Substitutions in a minibinder against calpastatin from Alphaproteobacteria

The binder covered a surface of the target, calpastatin from Alphaproteobacteria, on which helices presented aromatic and aliphatic side chains beside loops bearing glycines and basic residues. The starting design was a 64-residue minibinder with two helices and a long, acidic tail. All structures and outcomes described here came from computational prediction, and none was measured in a laboratory.

Target sequence: MMTLERFVLAQNKIWPLPLQEIASGKKRQHWAWFVLPQVKGLGRSEFAKSFAIDDLDHARAYLAHPVLGPRLIETCAALLALQNTSAERVLGGIDALKLQSCATLFAEAGGQQIFSDVLAKFYGGIRCETTRDYLAGRRALPTDDEYFTRPPQPDLPTGVA

Starting binder sequence: SPFLRRLVRILFARLMRMMEQGDEVSMRDFLRLARVINRLRRQISGNPWDQDSGDDDDDDDDDA

This is the structural model for those sequences.
């Protein structure tokens, strides 16, 4: 079965802390890897694989989930409500990459407009192409022992968004 | 380092068990372990999608 229960269990340990931190303008705790899901292939570790989204059907199931879907929308809404900031200032550079890839994944899955709105506000409308490549099967999945570093791909706006 | 990779795997298995234990494990303890795991992952991998940003120092919040 798809790994949706694992997301619920992890999120239930800390919800609604992510919304509180976003509203404060700064992520402080380490929750992005299970609150901002990534397509498989981006992360290379066992725990990245444990929280990976396999494909568009898995992403659609995530959005349709009565807990996970609404929480993802709430997270994006909290980010969109911020003013005079950037994804990097709120999330840090690493997690700003995750937000772009997450919003790309769920926009590609045909999700709500909010994912495109996140991309527009924080990334100039630019999607994560590596995410799209994995979804399309244009990029081979890494082996378990590969430690691949991809340079950050988003054209992040400088300064206040 | 093979030792650091093995340690991270052990700690992640512990984190997964903490998720399954529900109310027996506090949010504070869960987040502290997540913080330790992320710190160690930075030493092993340059891949940003394997990492998670956040405060690596102790918060001054306590249970008192």
């Amino acid at each position: 079965m798809m790994t949706l229960e694992r997301f619920v269990l992890a999120q239930n340990k800390i919800w609604p802390l992510p919304l509180q931190e976003i509203a404060s303008g700064k992520k402080r705790q380490h929750w992005a890897w299970f609150v901002l899901p990534q397509v498989k292939g981006l992360g290379r570790s066992e725990f990245a694989k444990s929280f990976a989204i396999d494909d568009l059907d898995h992403a659609r199931a995530y959005l349709a989930h009565p807990v996970l879907g609404p929480r993802l929308i709430e997270t994006c809404a909290a980010l969109l409500a911020l003013q005079n900031t950037s994804a990097e200032r709120v999330l840090g550079g690493i997690d700003a990459l995750k937000l772009q890839s997450c919003a790309t994944l769920f926009a590609e899955a045909g999700g709500q407009q909010i994912f495109s709105d996140v991309l527009a506000k924080f990334y100039g409308g630019i999607r994560c192409e590596t995410t799209r490549d994995y979804l399309a099967g244009r990029r081979a999945l890494p082996t378990d022992d590969e430690y691949f570093t991809r340079p950050p791909q988003p054209d992040l706006p400088t300064g206040v968004a | 380092s093979p030792f650091l990779r093995r340690l991270v795997r052990i700690l992640f298995a512990r984190l997964m068990r903490m998720m399954e234990q529900g109310d027996e494990v506090s949010m504070r303890d869960f987040l502290r372990l997540a913080r330790v795991i992320n710190r160690l992952r930075r030493q092993i991998s340059g891949n940003p999608w394997d990492q998670d940003s956040g405060d690596d120092d102790d918060d001054d919040d306590d249970d008192a």

Each trial changed the best binder obtained up to that point, called the parent, and was compared with it. Substituted positions always refer to the binder.

Trial 1. Three substitutions, R to M at position 42, D to L at position 50 and D to F at position 59, gave a variant predicted to bind far worse. It could not be placed reliably on the target. In the parent, R42 in the second helix and D59 in the tail had no stable contacts, whereas the tail residue D50 lay against target G43, R44 and S45 and hydrogen-bonded to that loop. Losing those bonds was a plausible cause, although this trial did not separate the substitutions.

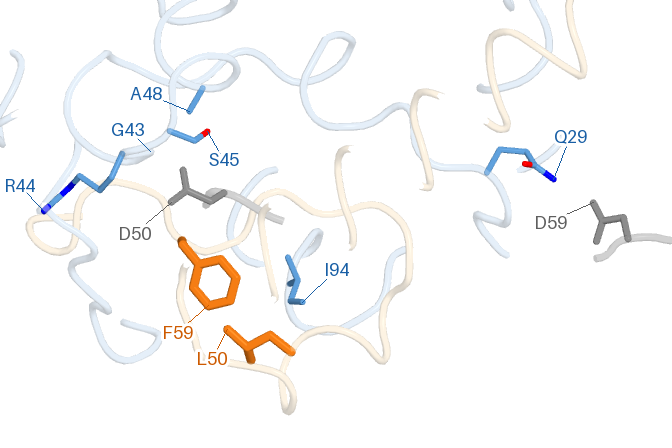
D to L at position 50 and D to F at position 59, overlaid on the parent's pose, with old side chains in gray, new ones in orange and target residues, including Q29, G43, R44 and S45, in blue. Dashes in these pictures mark polar contacts in a single prediction; the text follows the consensus of the predictions, so the two can differ.

Trial 2. With S to D at position 53, the design was predicted to bind better and became the parent. This tail residue kept its backbone hydrogen bonds to target K27, H30 and D95, and added packing against G92 and I94 and hydrogen bonds to the backbone of G93, I94 and D95. Consecutive backbone NH groups suit a carboxylate, which probably outweighed both the nearby negative charge of target D95 and the loss of a few contacts elsewhere.

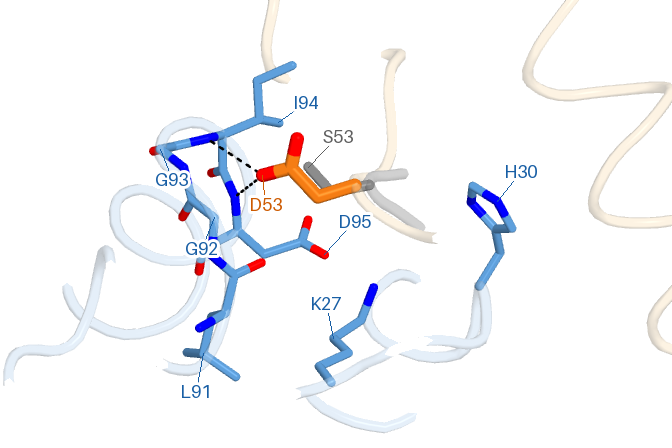
S to D at position 53, with target K27, H30, G92, G93, I94 and D95.

Trial 3. Changing D to S at position 52 also improved predicted binding, and the serine was carried forward. The aspartate had formed salt bridges with target K27 and K98 but sat close to target D95. Serine gave up those bridges, stayed against target H30 and W33, and hydrogen-bonded to H30. A small, neutral hydrogen-bonding group may have relieved charge repulsion in this part of the tail, enough to offset some packing lost by the binder's first helix.

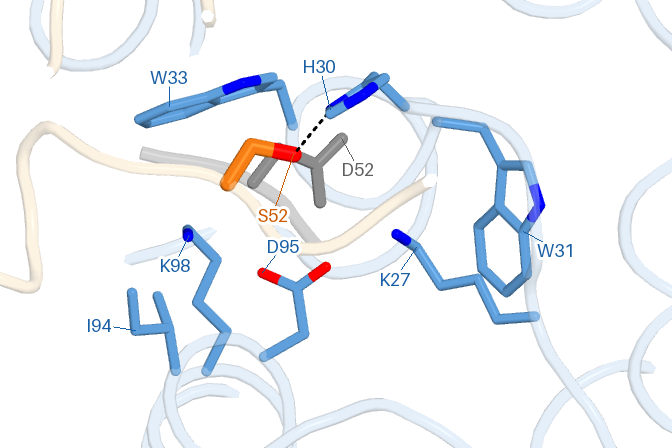
D to S at position 52, with target K27, H30, W33, D95 and K98.

Trial 4. The substitution E to I at position 24 made predicted binding far worse and was discarded. Neither side chain, in the loop between the binder's helices, made a lasting contact with the target, so the contacts did not explain the result. A branched, hydrophobic residue may simply have suited that turn poorly.

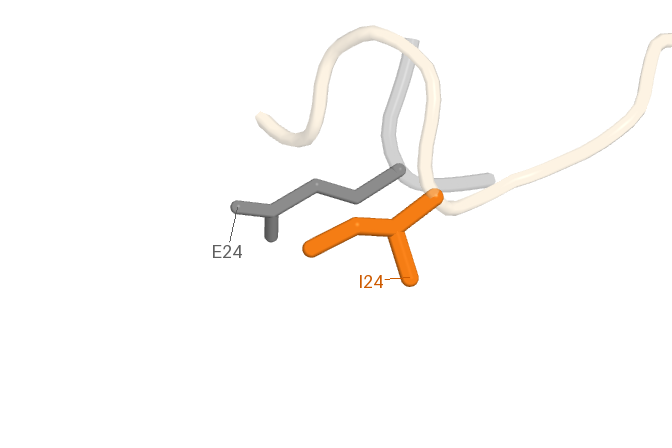
E to I at position 24, with no target residue near enough to be drawn.

Trial 5. A variant carrying W to Y at position 49 was predicted to bind worse, so tryptophan stayed. In the parent, this tail residue rested against target L42, L97, K98 and S101. Tyrosine preserved most of that packing but no longer reached S101, suggesting that the larger indole ring filled the site more completely.

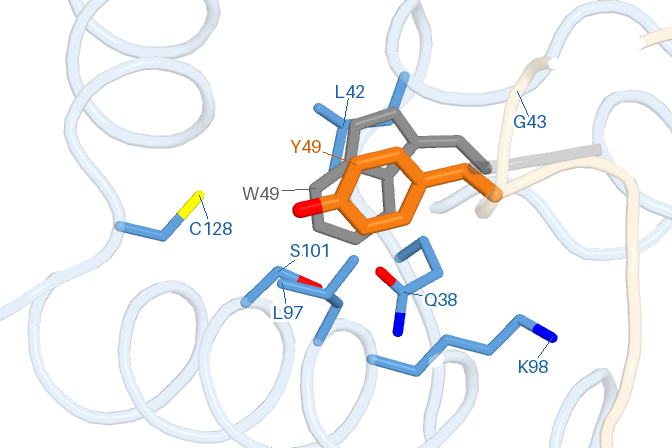
W to Y at position 49, with target L42, L97, K98 and S101.

Trial 6. Combining F to I at position 12, M to F at position 19 and N to D at position 47 produced a design predicted to bind far worse. No dependable arrangement of the complex emerged. In the parent's first helix, F12 had packed against target E46, F47 and S50, and M19 against target L9, A10 and F51, while N47 in its tail had hydrogen-bonded to the backbone of target L42. Any of the substitutions could have been responsible, and none was kept.

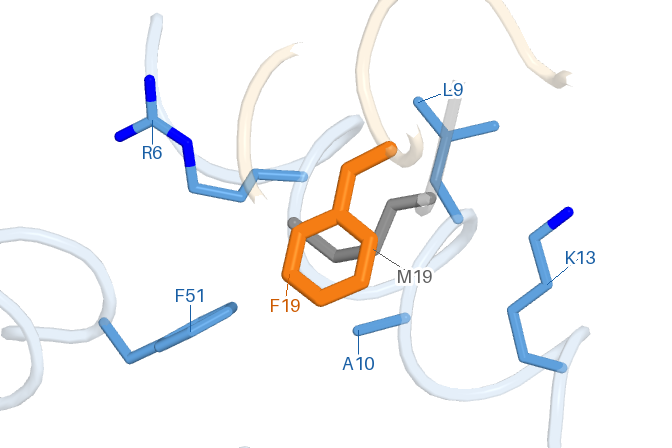
M to F at position 19, with target R6, L9, A10, K13 and F51.

Trial 7. After N to L at position 38, predicted binding was about the same, and the parent was retained. Leucine in the second helix touched target H30 and F47, as asparagine had, but could not hydrogen-bond to target W33. Binder L15 and M16 gained packing, while binder S52 lost some. The hydrogen bond was apparently either dispensable or compensated.

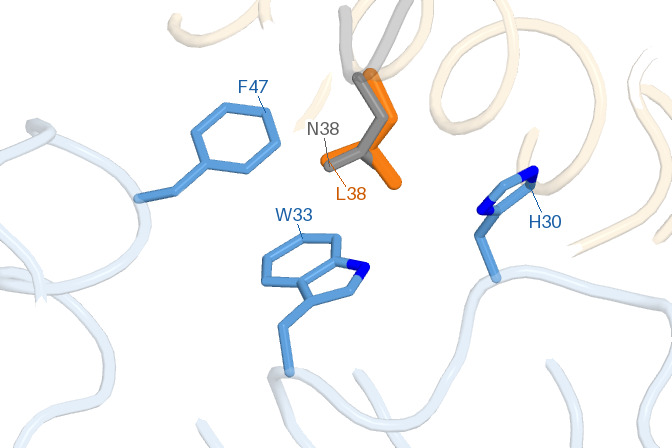
N to L at position 38, with target H30, W33 and F47.

Trial 8. The single substitution F to L at position 12 left the design predicted to bind far worse, and it was dropped. Leucine still met target E46 and F47 but lost the contact with S50. So large a penalty suggested that hydrophobicity alone was insufficient, and that this patch favored the reach and flat face of a phenyl ring.

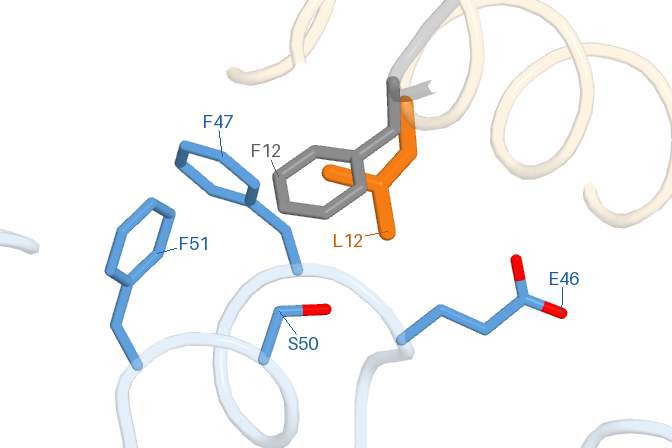
F to L at position 12, with target E46, F47, S50 and F51.

Trial 9. With V to N at position 25, predicted binding was probably worse, and valine was kept. In the loop between the binder's helices, the valine backbone had hydrogen-bonded to target K13, whereas asparagine made no persistent contact. Because the bond came from the main chain, any effect of the side chain was presumably indirect, through the shape of the loop.

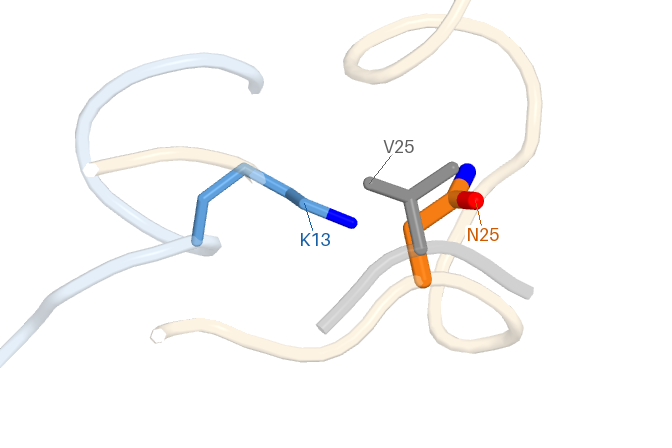
V to N at position 25, with target K13.

Trial 10. Together, F to H at position 12, Q to V at position 51 and S to D at position 52 were predicted to worsen binding and were not adopted. Binder H12 lacked the contact with target S50, while binder V51 preserved glutamine's contacts with target I94 and K98. Binder D52 regained a salt bridge with target K27, but lost the hydrogen bond to H30 and again lay near D95. Earlier trials pointed toward positions 12 and 52, though their shares could not be separated.

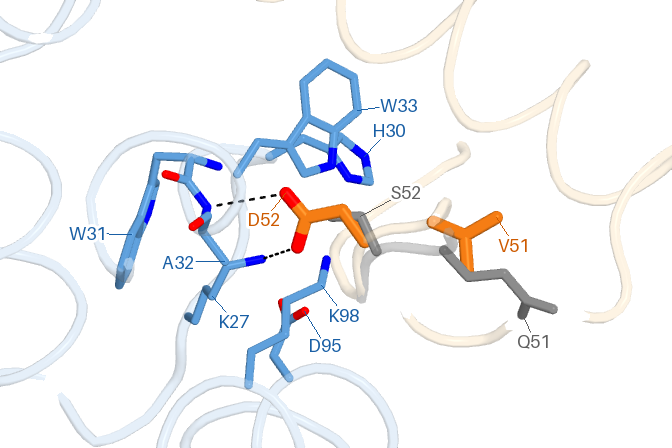
S to D at position 52 and Q to V at position 51, with target K27, H30, W33, D95 and K98.

Trial 11. The variant with R to E at position 5, M to Q at position 27 and D to G at position 50 was predicted to bind worse, leaving the parent unchanged. In the first helix, position 5 exchanged packing against target F148 for a negative charge near target E46. In the second, binder Q27 lost target L17 but hydrogen-bonded to the backbone of K13 and I14. Binder G50 let go of the target loop from G43 to S45, and the binder shifted. No one substitution could be blamed.

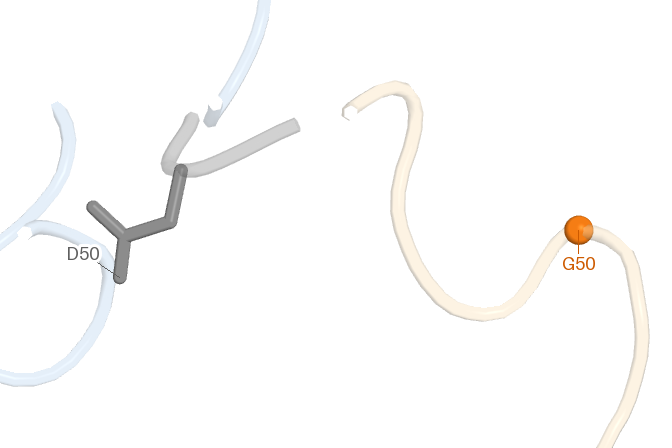
D to G at position 50, with the parent overlaid on the variant's pose and no target residue near enough to be drawn.

Trial 12. On its own, D to L at position 50 gave a design predicted to bind far worse. The variant had no well-defined placement and was set aside. Leucine resembles aspartate in shape, but its side chain cannot accept hydrogen bonds from the backbone of target R44 and S45, which likely anchored the tail. This substitution alone could therefore have accounted for trial 1.

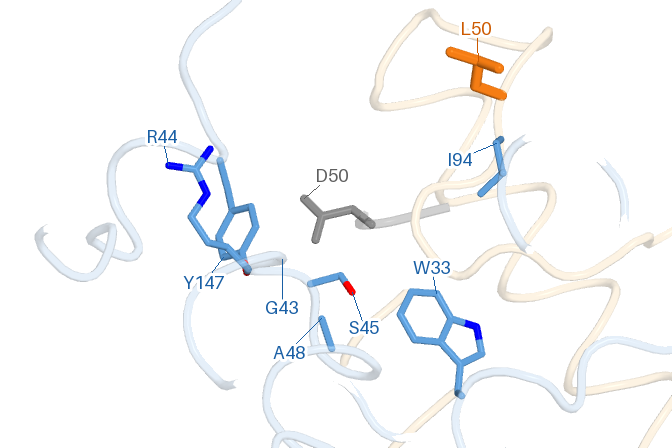
D to L at position 50, overlaid on the parent's pose, with target W33, G43, R44, S45 and A48.

Trial 13. The design bearing M to L at position 19 was predicted to bind better and replaced the parent. Leucine kept the packing against target L9 and A10 and lost F51, which binder M16 now touched. Elsewhere, binder M27 lost target L17, and binder N47 lost its hydrogen bond to target L42. The contacts offered no clear reason for the gain, although leucine's lower flexibility may have suited this helical position.

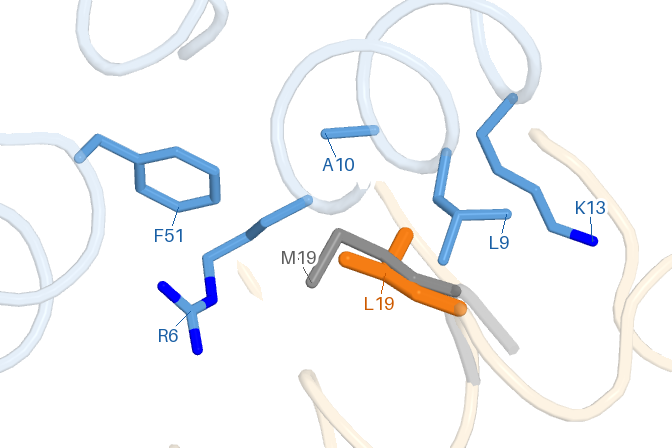
M to L at position 19, with target R6, L9, A10, K13 and F51.

Trial 14. Predicted binding became far worse with S to V at position 52, so serine remained. Valine packed against target W33 and F47 and made a backbone hydrogen bond to K98, but lost contact with H30. The binder shifted, and its N38 no longer hydrogen-bonded to target W33. Taken with trial 3, this suggested that the site favored a small polar group, and that being uncharged was not enough.

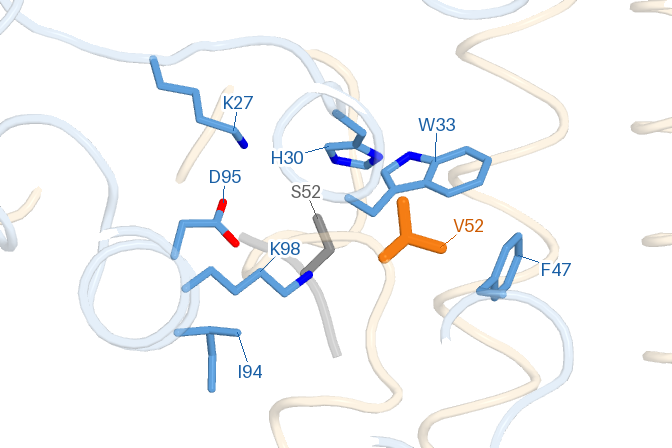
S to V at position 52, with target H30, W33, F47 and K98.

Trial 15. Introducing M to Q at position 27 made little difference to predicted binding, and methionine was retained. Glutamine still lay against target I14 and added a hydrogen bond to the backbone of target K13, perhaps only repaying the cost of taking an amide out of water. Although the parent had since changed, this implicated the other substitutions in trial 11.

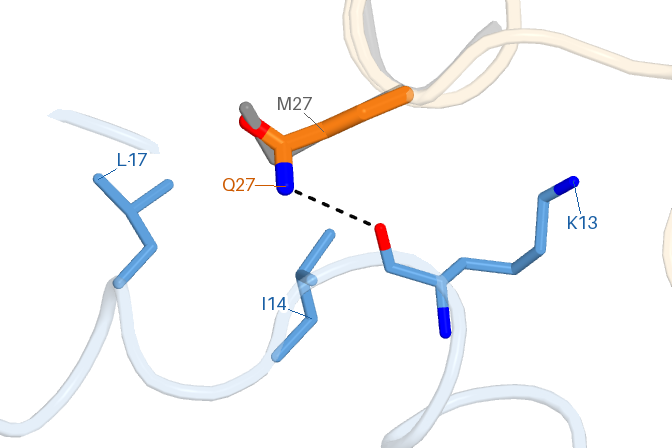
M to Q at position 27, with target K13, I14 and L17.

Trial 16. With D to E at position 50, the binder was predicted to bind far worse, and the parent stood. Glutamate kept the charge and the hydrogen bonds to target R44 and S45, but packed only against G43. Binder N38 also lost its hydrogen bond to target W33. The extra methylene probably prevented the tail from sitting snugly against the target loop.

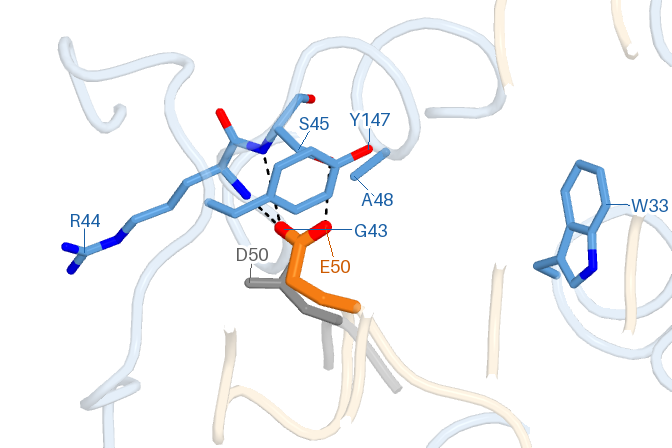
D to E at position 50, with target G43, R44, S45 and A48.

Trial 17. The substitution D to W at position 50 likewise yielded a variant predicted to bind far worse, and it was rejected. No reliable bound structure was obtained. The bulky indole presumably could neither fit where aspartate had nor replace its hydrogen bonds to target R44 and S45.

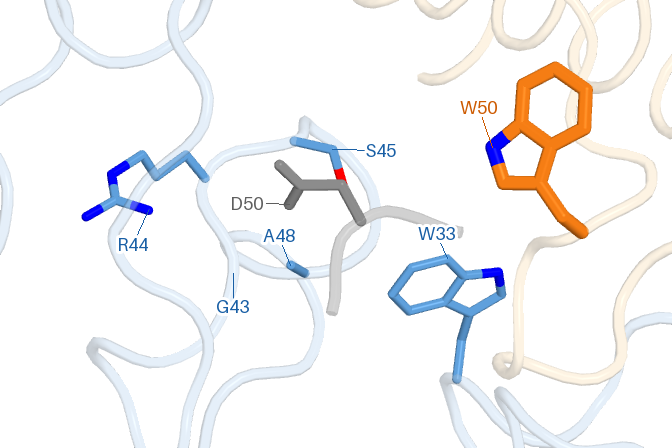
D to W at position 50, overlaid on the parent's pose, with target W33, G43, R44, S45 and A48.

Trial 18. A design combining M to V at position 18, A to V at position 34 and D to E at position 55 was predicted to bind better, and all three were kept. Position 18 in the first helix only grazed target K13, before and after. In the second helix, alanine had scarcely reached target F47, whereas V34 packed against target H30, F34 and F47. In the tail, E55 preserved the salt bridge and backbone pairing with target R28, and added a hydrogen bond to Q29 and a backbone hydrogen bond to H30. Binder D23 also took over from G22 and V25 in bonding to target K13. Fuller packing and added hydrogen bonds were both plausible contributors, but neither was tested alone.

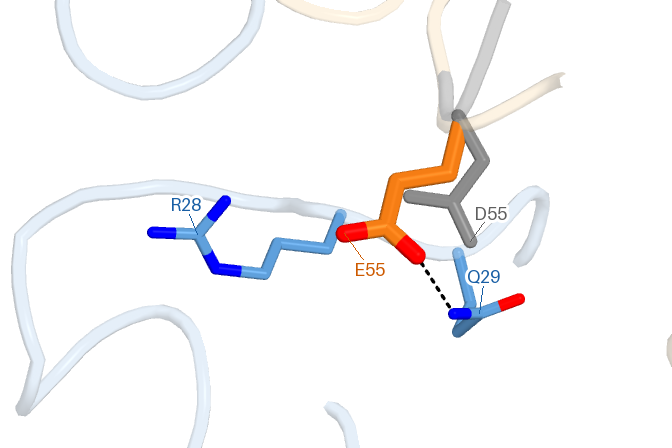
D to E at position 55, with target R28 and Q29.

The design from trial 18 was the best overall and was predicted to bind far better than the starting design, with a confidently modelled interface. It differed from the start by carrying V18, L19, V34, S52, D53 and E55.

Final binder sequence: SPFLRRLVRILFARLMRVLEQGDEVSMRDFLRLVRVINRLRRQISGNPWDQSDGEDDDDDDDDA

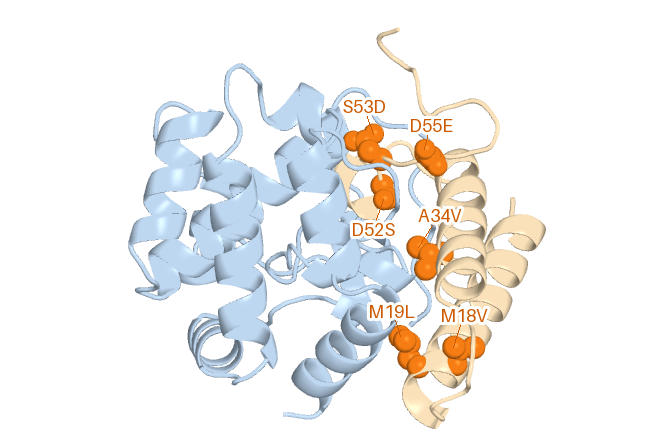
The whole final complex, with the target in pale blue, the binder in pale orange and side chains that differ from the start as orange spheres.

Overall, the predictions favored hydrophobic packing from the binder's helices and closely fitted polar groups in its tail. On the helices, they favored phenylalanine at position 12 against target E46, F47 and S50, and leucine at position 19 against target L9 and A10. In the tail, they favored tryptophan at position 49 beside target L42 and L97, aspartates at positions 50 and 53 to engage the target backbone, and a small, neutral, polar serine at position 52 beside target H30. Valine at position 34, among the target's aromatic rings, and glutamate at position 55, beside target R28, were supported only as part of a combination. Positions 27 and 38 each tolerated a change in polarity.

The predictions argued against smaller side chains at positions 12 and 49, aspartate or valine at position 52, and every replacement tried at position 50, even glutamate. They also counselled care in the loop between the binder's helices, where isoleucine at position 24 sharply worsened predicted binding despite making no stable contact with the target.